The binder, a nanobody, covered a helix and the neighboring strands of SycN, a type III secretion chaperone from Pseudomonas. This surface combined exposed hydrophobic side chains with several charged ones. All structures and outcomes described here came from computation, and no affinity was measured.

Target sequence: MRRAGGMSMDFCTAAVARFCRDLGVAPAHPQEPLLRLELPDADVLQLERLAGQLTLWLEFSVHGAMFERAMQCALRQVYEHQACGCLLRCGLLADDRLVLLAGLDEQGVTEQALHRAYRLLTRVRTEVLAA

Starting nanobody: QVQLVESGGGLVQPGGSLRLSCAASGRSLGGYSSLIMAWFRQAPGQGLEAVATIGGSGRVAYYADSVKGRFTISRDNSKNTLYLQMNSLRAEDTAVYYCAALGSGPRFNDYWGQGTLVTVSS

This is the structural model for those sequences.
Amino acid sequence: MRRAGGMSMDFCTAAVARFCRDLGVAPAHPQEPLLRLELPDADVLQLERLAGQLTLWLEFSVHGAMFERAMQCALRQVYEHQACGCLLRCGLLADDRLVLLAGLDEQGVTEQALHRAYRLLTRVRTEVLAA
Amino acid sequence: QVQLVESGGGLVQPGGSLRLSCAASGRSLGGYSSLIMAWFRQAPGQGLEAVATIGGSGRVAYYADSVKGRFTISRDNSKNTLYLQMNSLRAEDTAVYYCAALGSGPRFNDYWGQGTLVTVSS
């Protein structure tokens, strides 16, 4: 499918820029295919545009004693959210860091869809940390 | 990427035993021993239940109360295989059993098997 021509910022970049402002961050180059945003409590949010998808990656720490239980909870959440409007996945970064991912079709990205995906990620993070 | 394949399911009488296996193949950052692995099950009309969880070193982190003393999770890192020994089986253990893993990587690293059916019935 063709993108509308012209020099204006595309809808995805504009939606990302507005979403980041609402979070209290302002990336210098919101058009970049990978944005990394530092959040409170050493959380990290990344937004990646690749192959027609926009993926939100939320990274957070899990206390080492709870790590396997947190992973179990994350896996269950991924399974139970298979039917949601965005693809929820999870992963393990090095030592005591979990990542949750929500994927959106780039063509359907709006500021509202970004906020909905972010709220899902933060809700699942809360449940994983309470496990 | 890692593929997980369960085997060992089937029909068994109450009080019987069954051993499930989950073979892992493919490539994972950090290798098989970096994976945190778990068994889940889903009975007809029920939600997904966590059965047991084991860390990369072989340390068991969790058993569901309903299976404690009857089921044993273990892993053999030299064979890239996860096991669930199920003893003293009951009708309520009837379910599809799923092997799952979470590993290291720059992207999503949740891995799921296709499931293996265990039926406990006379």
């Amino acid at each position: 499918m063709r993108r509308a021509g012209g020099m204006s910022m595309d809808f995805c970049t504009a939606a990302v820029a507005r979403f980041c402002r609402d979070l209290g961050v302002a990336p210098a180059h919101p058009q970049e295919p990978l944005l990394r945003l530092e959040l409170p409590d050493a959380d990290v949010l990344q937004l990646e545009r690749l192959a027609g998808q926009l993926t939100l990656w939320l990274e957070f720490s899990v206390h080492g004693a709870m790590f396997e239980r947190a992973m179990q909870c994350a896996l269950r959440q991924v399974y139970e959210h298979q039917a949601c409007g965005c693809l929820l996945r999870c992963g393990l970064l090095a030592d005591d860091r979990l990542v949750l991912l929500a994927g959106l079709d780039e063509q359907g990205v709006t500021e509202q869809a970004l906020h909905r995906a972010y709220r899902l990620l933060t809700r699942v993070r809360t449940e994983v940390l309470a496990a | 990427q890692v593929q997980l394949v369960e085997s060992g399911g089937g029909l068994v009488q109450p009080g019987g035993s069954l051993r499930l296996s989950c073979a892992a193949s493919g490539r994972s950052l950090g290798g098989y021993s970096s994976l945190i692995m778990a068994w889940f099950r889903q009975a007809p009309g029920q939600g997904l239940e966590a059965v047991a969880t084991i860390g990369g070193s072989g340390r068991v982190a969790y058993y569901a109360d309903s299976v404690k003393g009857r089921f044993t999770i273990s892993r053999d890192n030299s064979k890239n295989t996860l096991y669930l020994q199920m003893n003293s089986l009951r009708a309520e253990d009837t379910a599809v059993y799923y092997c799952a893993a979470l590993g290291s990587g720059p992207r999503f690293n949740d891995y799921w098997g296709q499931g293996t059916l265990v039926t406990v019935s006379s």

Residues were numbered sequentially along each chain, without an antibody scheme. Initially, the nanobody's framework, CDR1 and CDR2 met the target helix around Glu68 to Tyr79, while CDR3 also reached the strand carrying Arg89 to Leu92. Each round edited the best design so far, called the parent.

Round 1 made P106T in CDR3 and left predicted affinity about the same. Proline and threonine both only grazed target Trp57, so little contact was at stake. The parent was kept.

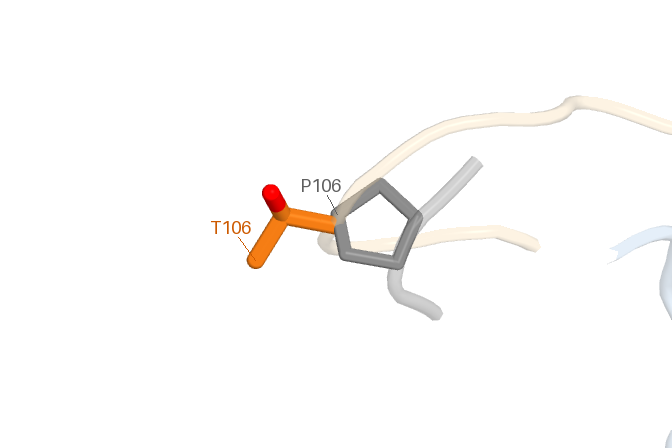
The P106T site, with the old side chain gray and the new one orange; target residues, blue in close-ups, were too distant to draw here. The close-ups each come from a single predicted structure, whose polar contacts are dashed; a bond that most other predictions lack is treated as absent in the text.

In round 2, S104R strengthened the modelled interaction. Serine had hardly reached target Leu92, whereas arginine packed against it, probably through the aliphatic part of its longer side chain. This CDR3 edit was carried forward.

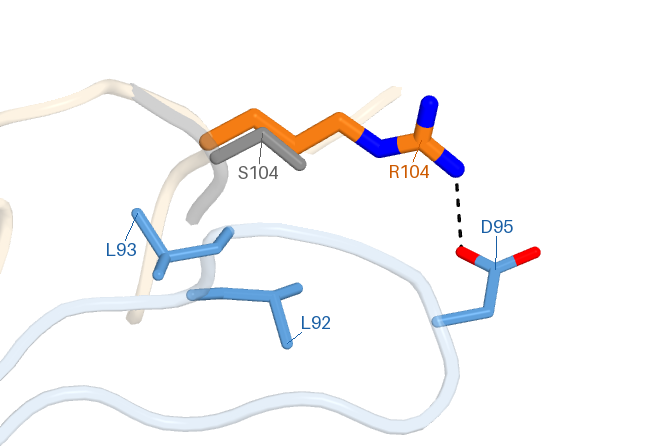
S104R beside target Leu92, Leu93 and Asp95.

Round 3 tried D110L, which the calculation strongly disfavored. Binder Asp110, in CDR3, had formed a salt bridge with target Arg89 and hydrogen-bonded to the backbone of target Cys90 through both its main chain and its side chain. The rejected variant could not be placed reliably, so its contacts were unknown. Leucine cannot make the side-chain bond and may have been too bulky beside the strand.

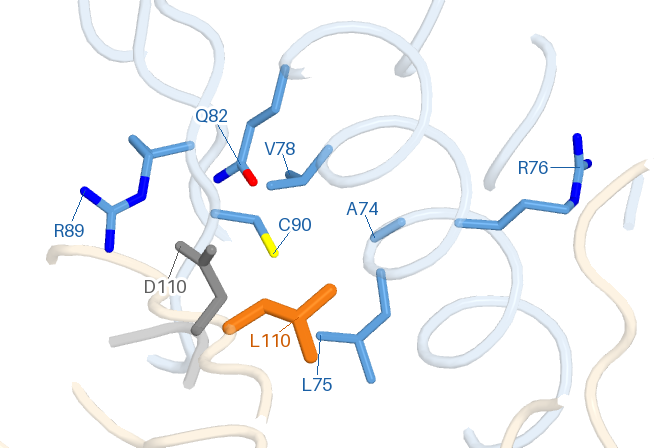
D110L laid onto the parent's pose, near target Leu75, Val78, Arg89 and Cys90.

Round 4 combined L102M and D110S, and predicted affinity rose. In CDR3, Met102 kept leucine's contacts with target Met71, Leu75, Cys90 and Gly91. Ser110 gave up the salt bridge and the main-chain bond, but its hydroxyl still bonded to the target Cys90 backbone, suggesting that a small polar group sufficed. In the framework, Tyr98 replaced Gln42 as the hydrogen-bond partner of target Tyr79, and Leu48 gained a backbone hydrogen bond to target Arg76. Both edits entered the parent, and neither could be credited alone.

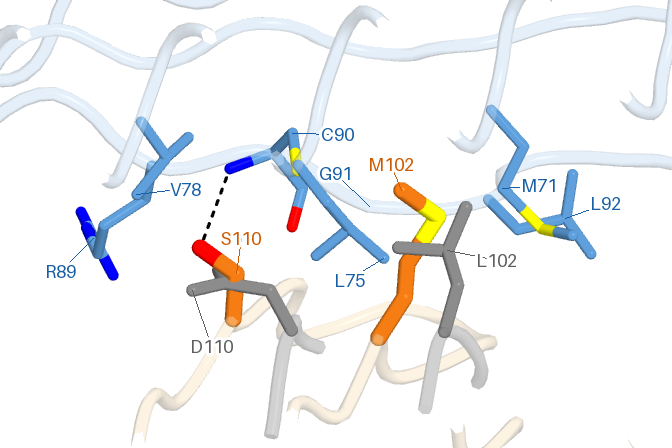
L102M and D110S among target Met71, Leu75, Arg89, Cys90 and Gly91.

M102Y, in round 5, was predicted to impair binding and was dropped. Tyrosine retained target Met71 and Leu75 and reached Leu92, but lost Cys90 and Gly91, while binder Ile36 lost its contact with target Met71. A rigid ring probably fitted between helix and strand less well than leucine or methionine.

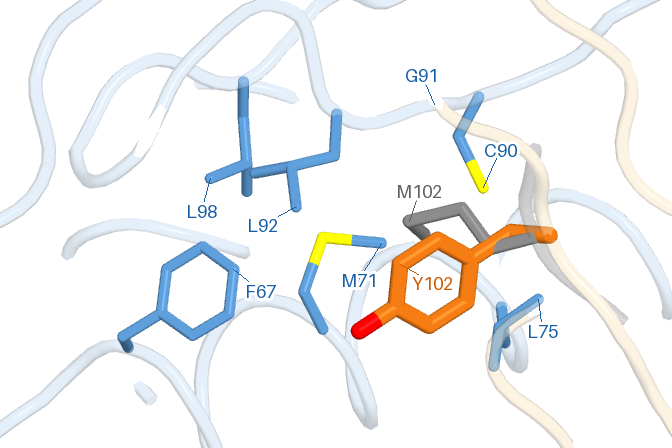
M102Y with target Met71, Leu75, Cys90, Gly91 and Leu92.

Round 6 paired T53V with R104E, and predicted affinity fell sharply. In CDR2, Val53 packed against target Met71 but lacked the hydroxyl with which threonine had bonded to target Glu68. Binder Glu104 still lay against target Leu92 but lost the salt bridge to target Asp95 that arginine made in this parent. The missing hydrogen bond and repulsion between the acids could each have contributed, and neither edit was kept.

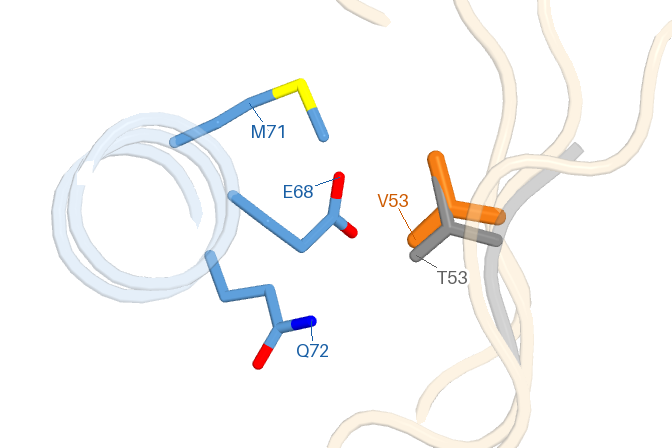
T53V beside target Glu68, Met71 and Gln72.

With A61S and A101Y in round 7, the modelled interaction became weaker. Ser61 in CDR2 gained a hydrogen bond to target Glu68, and Tyr101 in CDR3, like alanine, only brushed target Leu75. Binder Gly105, however, lost its backbone bond with target Leu92, perhaps because the loop shifted. The pair was discarded.

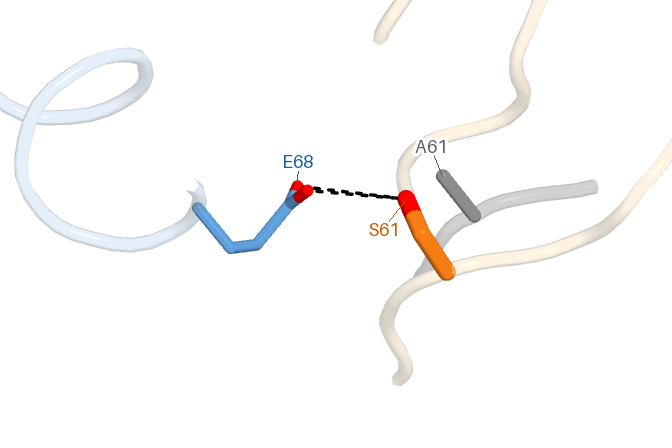
A61S next to target Glu68.

Round 8 introduced T53A and F108G, which together were predicted to impair binding severely. Phe108 in CDR3 had covered target Gly91, Leu92, Leu93, Val99 and Leu101, a hydrophobic patch that glycine left largely bare. Binder Ala53 touched target Gln72 but could not bond to Glu68, and binder Ser110 lost its hold on target Cys90. New CDR2 contacts, including a salt bridge from Arg59 to target Glu68, did not compensate, and the parent stood.

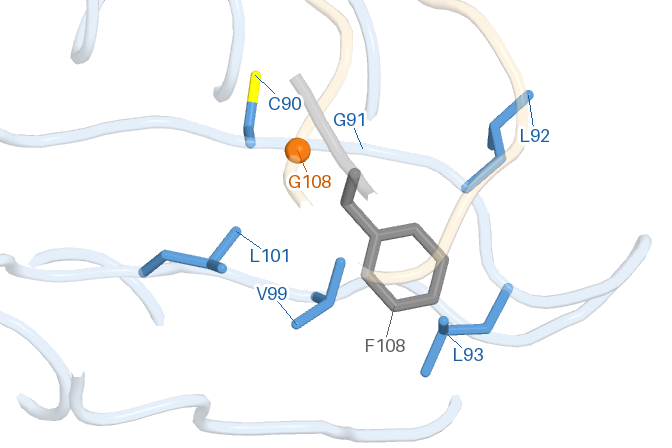
F108G over target Gly91, Leu92, Leu93, Val99 and Leu101.

In round 9, R104I with F108Y made no appreciable difference to predicted affinity. Binder Ile104 preserved the packing against target Leu92 without the Asp95 salt bridge, suggesting that the bridge was dispensable. Binder Tyr108 stayed on the hydrophobic patch, exchanging target Gly91 and Val99 for Trp57. Neither edit was adopted.

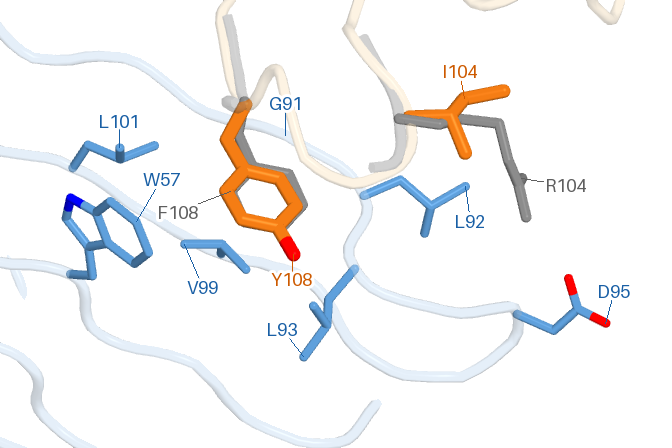
R104I and F108Y with target Trp57, Leu92, Leu93, Asp95 and Leu101.

A100L made the modelled interaction much weaker in round 10 and was rejected. The larger CDR3 side chain packed against target Leu75, which alanine had only skimmed. Framework Trp112 lost both its packing and its hydrogen bond there and moved toward target Val78 and Gln82, while binder Tyr98 lost its bond to target Tyr79. Leucine apparently gained its contact by crowding out more useful ones.

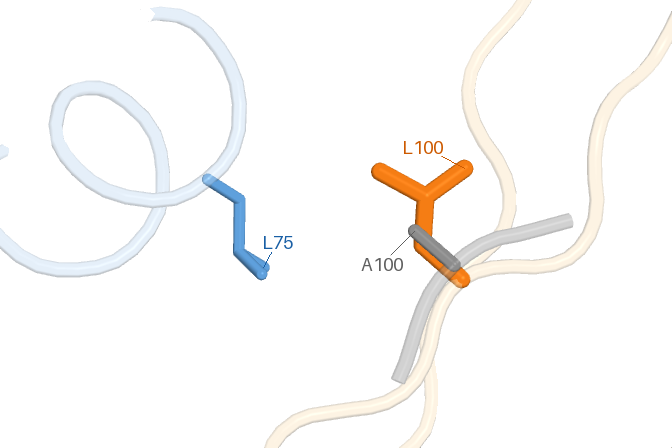
A100L beside target Leu75.

The calculation was indifferent to N109E in round 11, and the parent remained. Asparagine at this CDR3 position lay at the fringe of target Arg89 and Cys90. Glutamate stayed similarly peripheral and formed no salt bridge with the arginine.

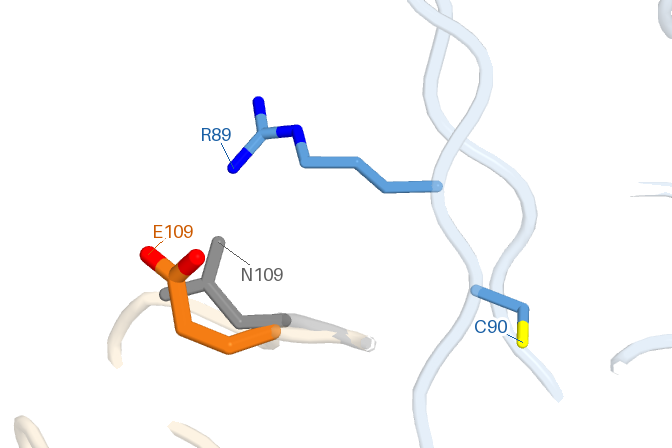
N109E near target Arg89 and Cys90.

Round 12 tested N109Y with S110L, and predicted affinity dropped steeply. No dependable binding arrangement emerged, and the variant was set aside. Leucine removed the hydroxyl that bonded to the target Cys90 backbone, echoing round 3, although a contribution from the tyrosine could not be excluded.

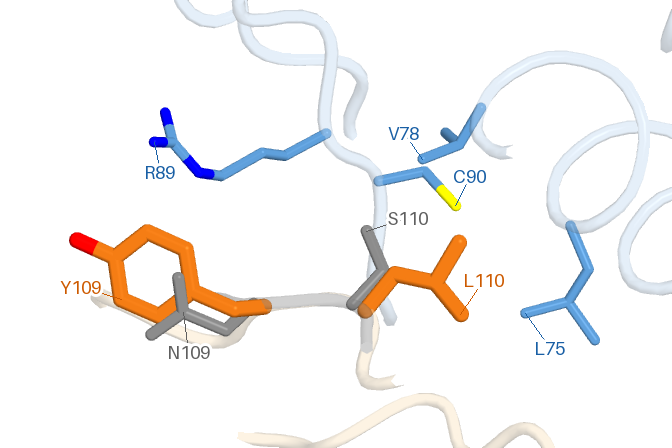
N109Y and S110L with target Leu75, Val78, Arg89 and Cys90.

A101R and G103S, in round 13, were disfavored by the calculation and not retained. Binder Arg101 scarcely met target Leu75, and Ser103 preserved glycine's backbone bond with target Leu92. Binder Ala100 gained packing against target Leu75, but the bond between binder Gly105 and target Leu92 disappeared. Round 7 had shown the same loss, so a large residue at 101 may have disturbed CDR3, though neither round isolated that edit.

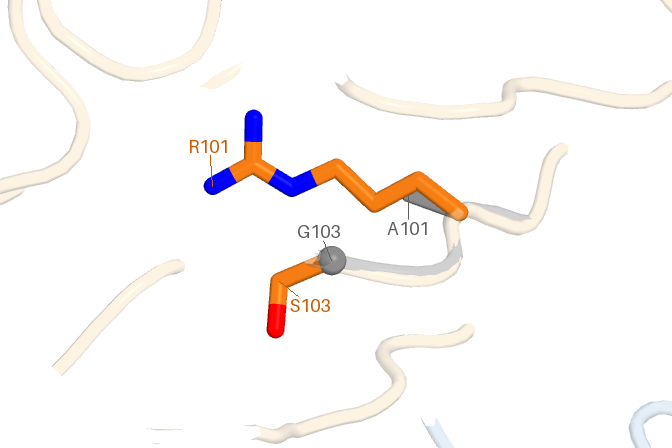
A101R and G103S, with no target residue near enough to draw.

Round 14 made I36Y in CDR1, which was predicted to improve binding. Isoleucine had packed only against target Met71, whereas tyrosine spanned Glu68, Met71 and Leu75 and hydrogen-bonded to Glu68. A ring with a polar tip seemed well matched to this partly hydrophobic, partly acidic helix face. Binder Thr53 and Ala100 also gained packing against target Gln72 and Leu75, respectively, and the variant became the parent.

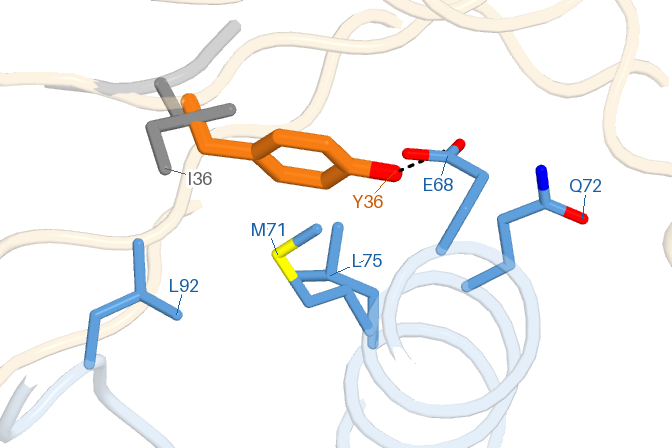
I36Y alongside target Glu68, Met71, Gln72 and Leu75.

Predicted affinity held roughly steady with F108T in round 15, so phenylalanine stayed. Threonine kept target Gly91 but lost Leu92, Leu93 and Val99. The contacts did not explain why this cost so little, but the result cautioned against blaming round 8 on the missing ring alone.

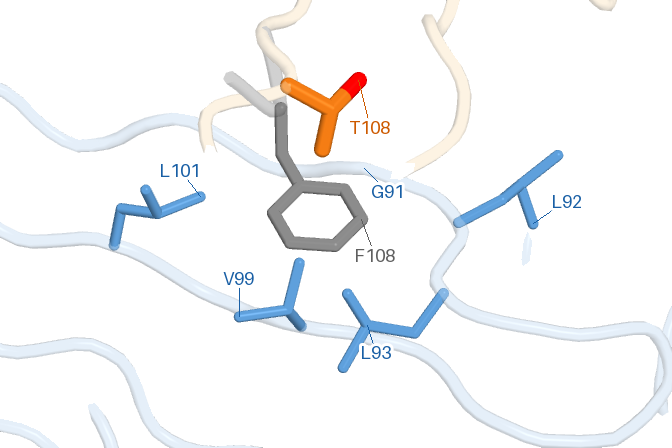
F108T over target Gly91, Leu92, Leu93 and Val99.

In round 16, G103V left the modelled interaction essentially unchanged and was not taken up. The hydrogen bond with target Leu92 ran between main chains and survived the added side chain, as it had with serine.

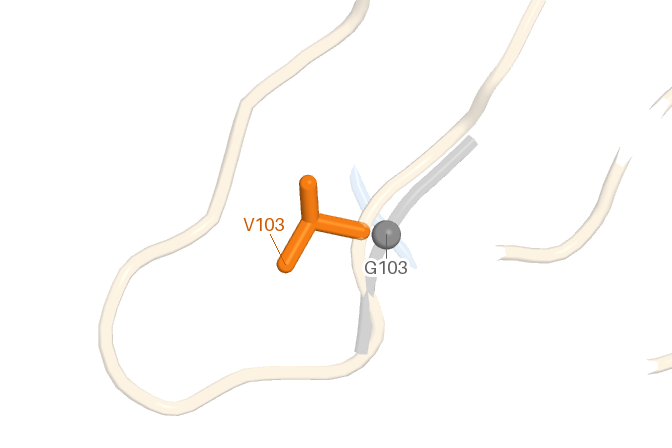
G103V, with no target residue within drawing distance.

Round 17 tried Y36L, and predicted affinity fell. Leucine touched target Leu92 but gave up the Glu68 hydrogen bond and the packing along the helix, while binder Thr53 shifted from target Gln72 to Met71. Tyrosine was retained, its advantage over both aliphatic residues suggesting a role for its reach, its hydroxyl or both.

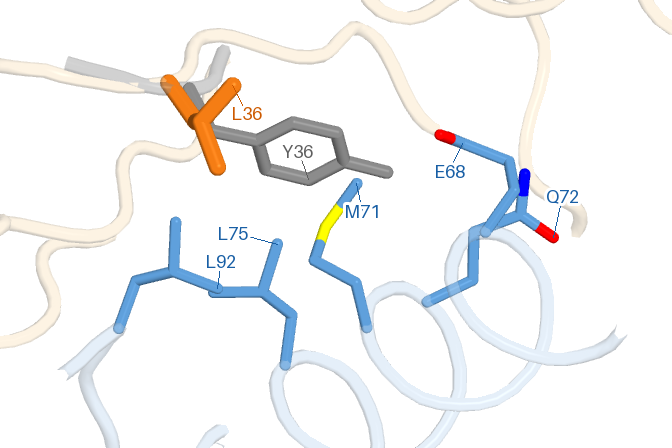
Y36L with target Glu68, Met71, Leu75 and Leu92.

F108M, in round 18, was about neutral in the calculation. Methionine covered target Gly91, Leu92, Leu93 and Val99 just as phenylalanine had, indicating that a flexible hydrophobic chain could stand in for the ring. The parent was unchanged.

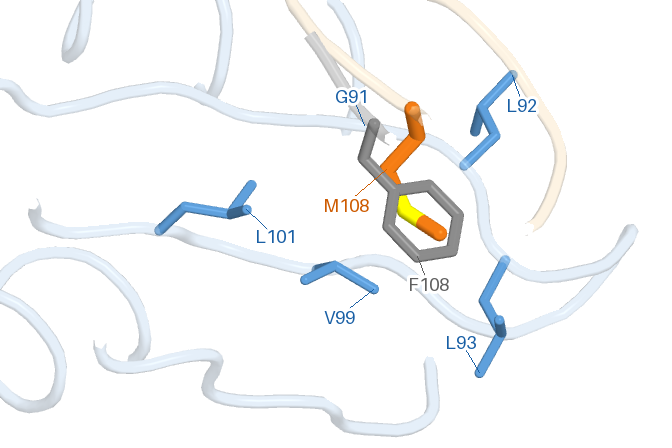
F108M against target Gly91, Leu92, Leu93 and Val99.

The best design was therefore the one from round 14, carrying I36Y, L102M, S104R and D110S. Its interface was confidently predicted, and its modelled interaction was far stronger than that of the starting nanobody.

Final sequence: QVQLVESGGGLVQPGGSLRLSCAASGRSLGGYSSLYMAWFRQAPGQGLEAVATIGGSGRVAYYADSVKGRFTISRDNSKNTLYLQMNSLRAEDTAVYYCAAMGRGPRFNSYWGQGTLVTVSS

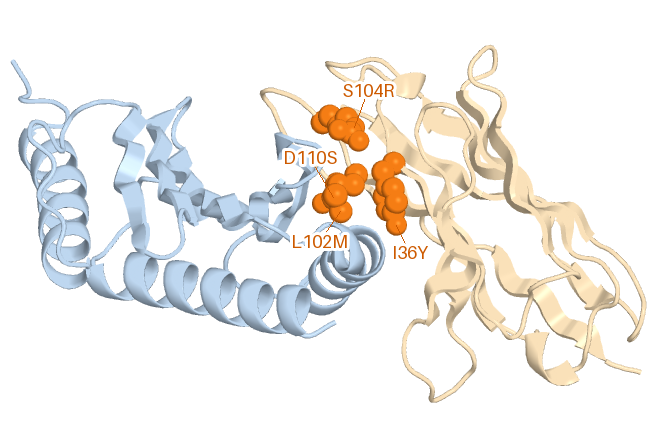
The whole final complex, with the target pale blue, the binder pale orange and the side chains that differed from the start as orange spheres.

Overall, the predictions favored a binder that held the target's helix and adjacent strand together. On the helix, they favored tyrosine at binder position 36, bonding to target Glu68 alongside binder Thr53. Framework Phe40, Leu48, Tyr98 and Trp112 covered the target from Gln72 to Tyr79, although these were never edited. A flexible hydrophobic residue at binder position 102 bridged helix and strand. Along the strand, the preferred designs had a main-chain bond from position 103 to target Leu92, a side chain at 104 able to pack against that leucine, and a small polar residue at 110 bonding to the target Cys90 backbone. Binder position 108 accepted several side chains, and the single edits at 103, 106 and 109 mattered little.

The calculation disfavored leucine at binder positions 36, 100 and 110 and tyrosine at 102. On the less certain evidence of paired edits, it also disfavored bulk at 101, an acid at 104, glycine at 108 and removal of the hydroxyl at 53.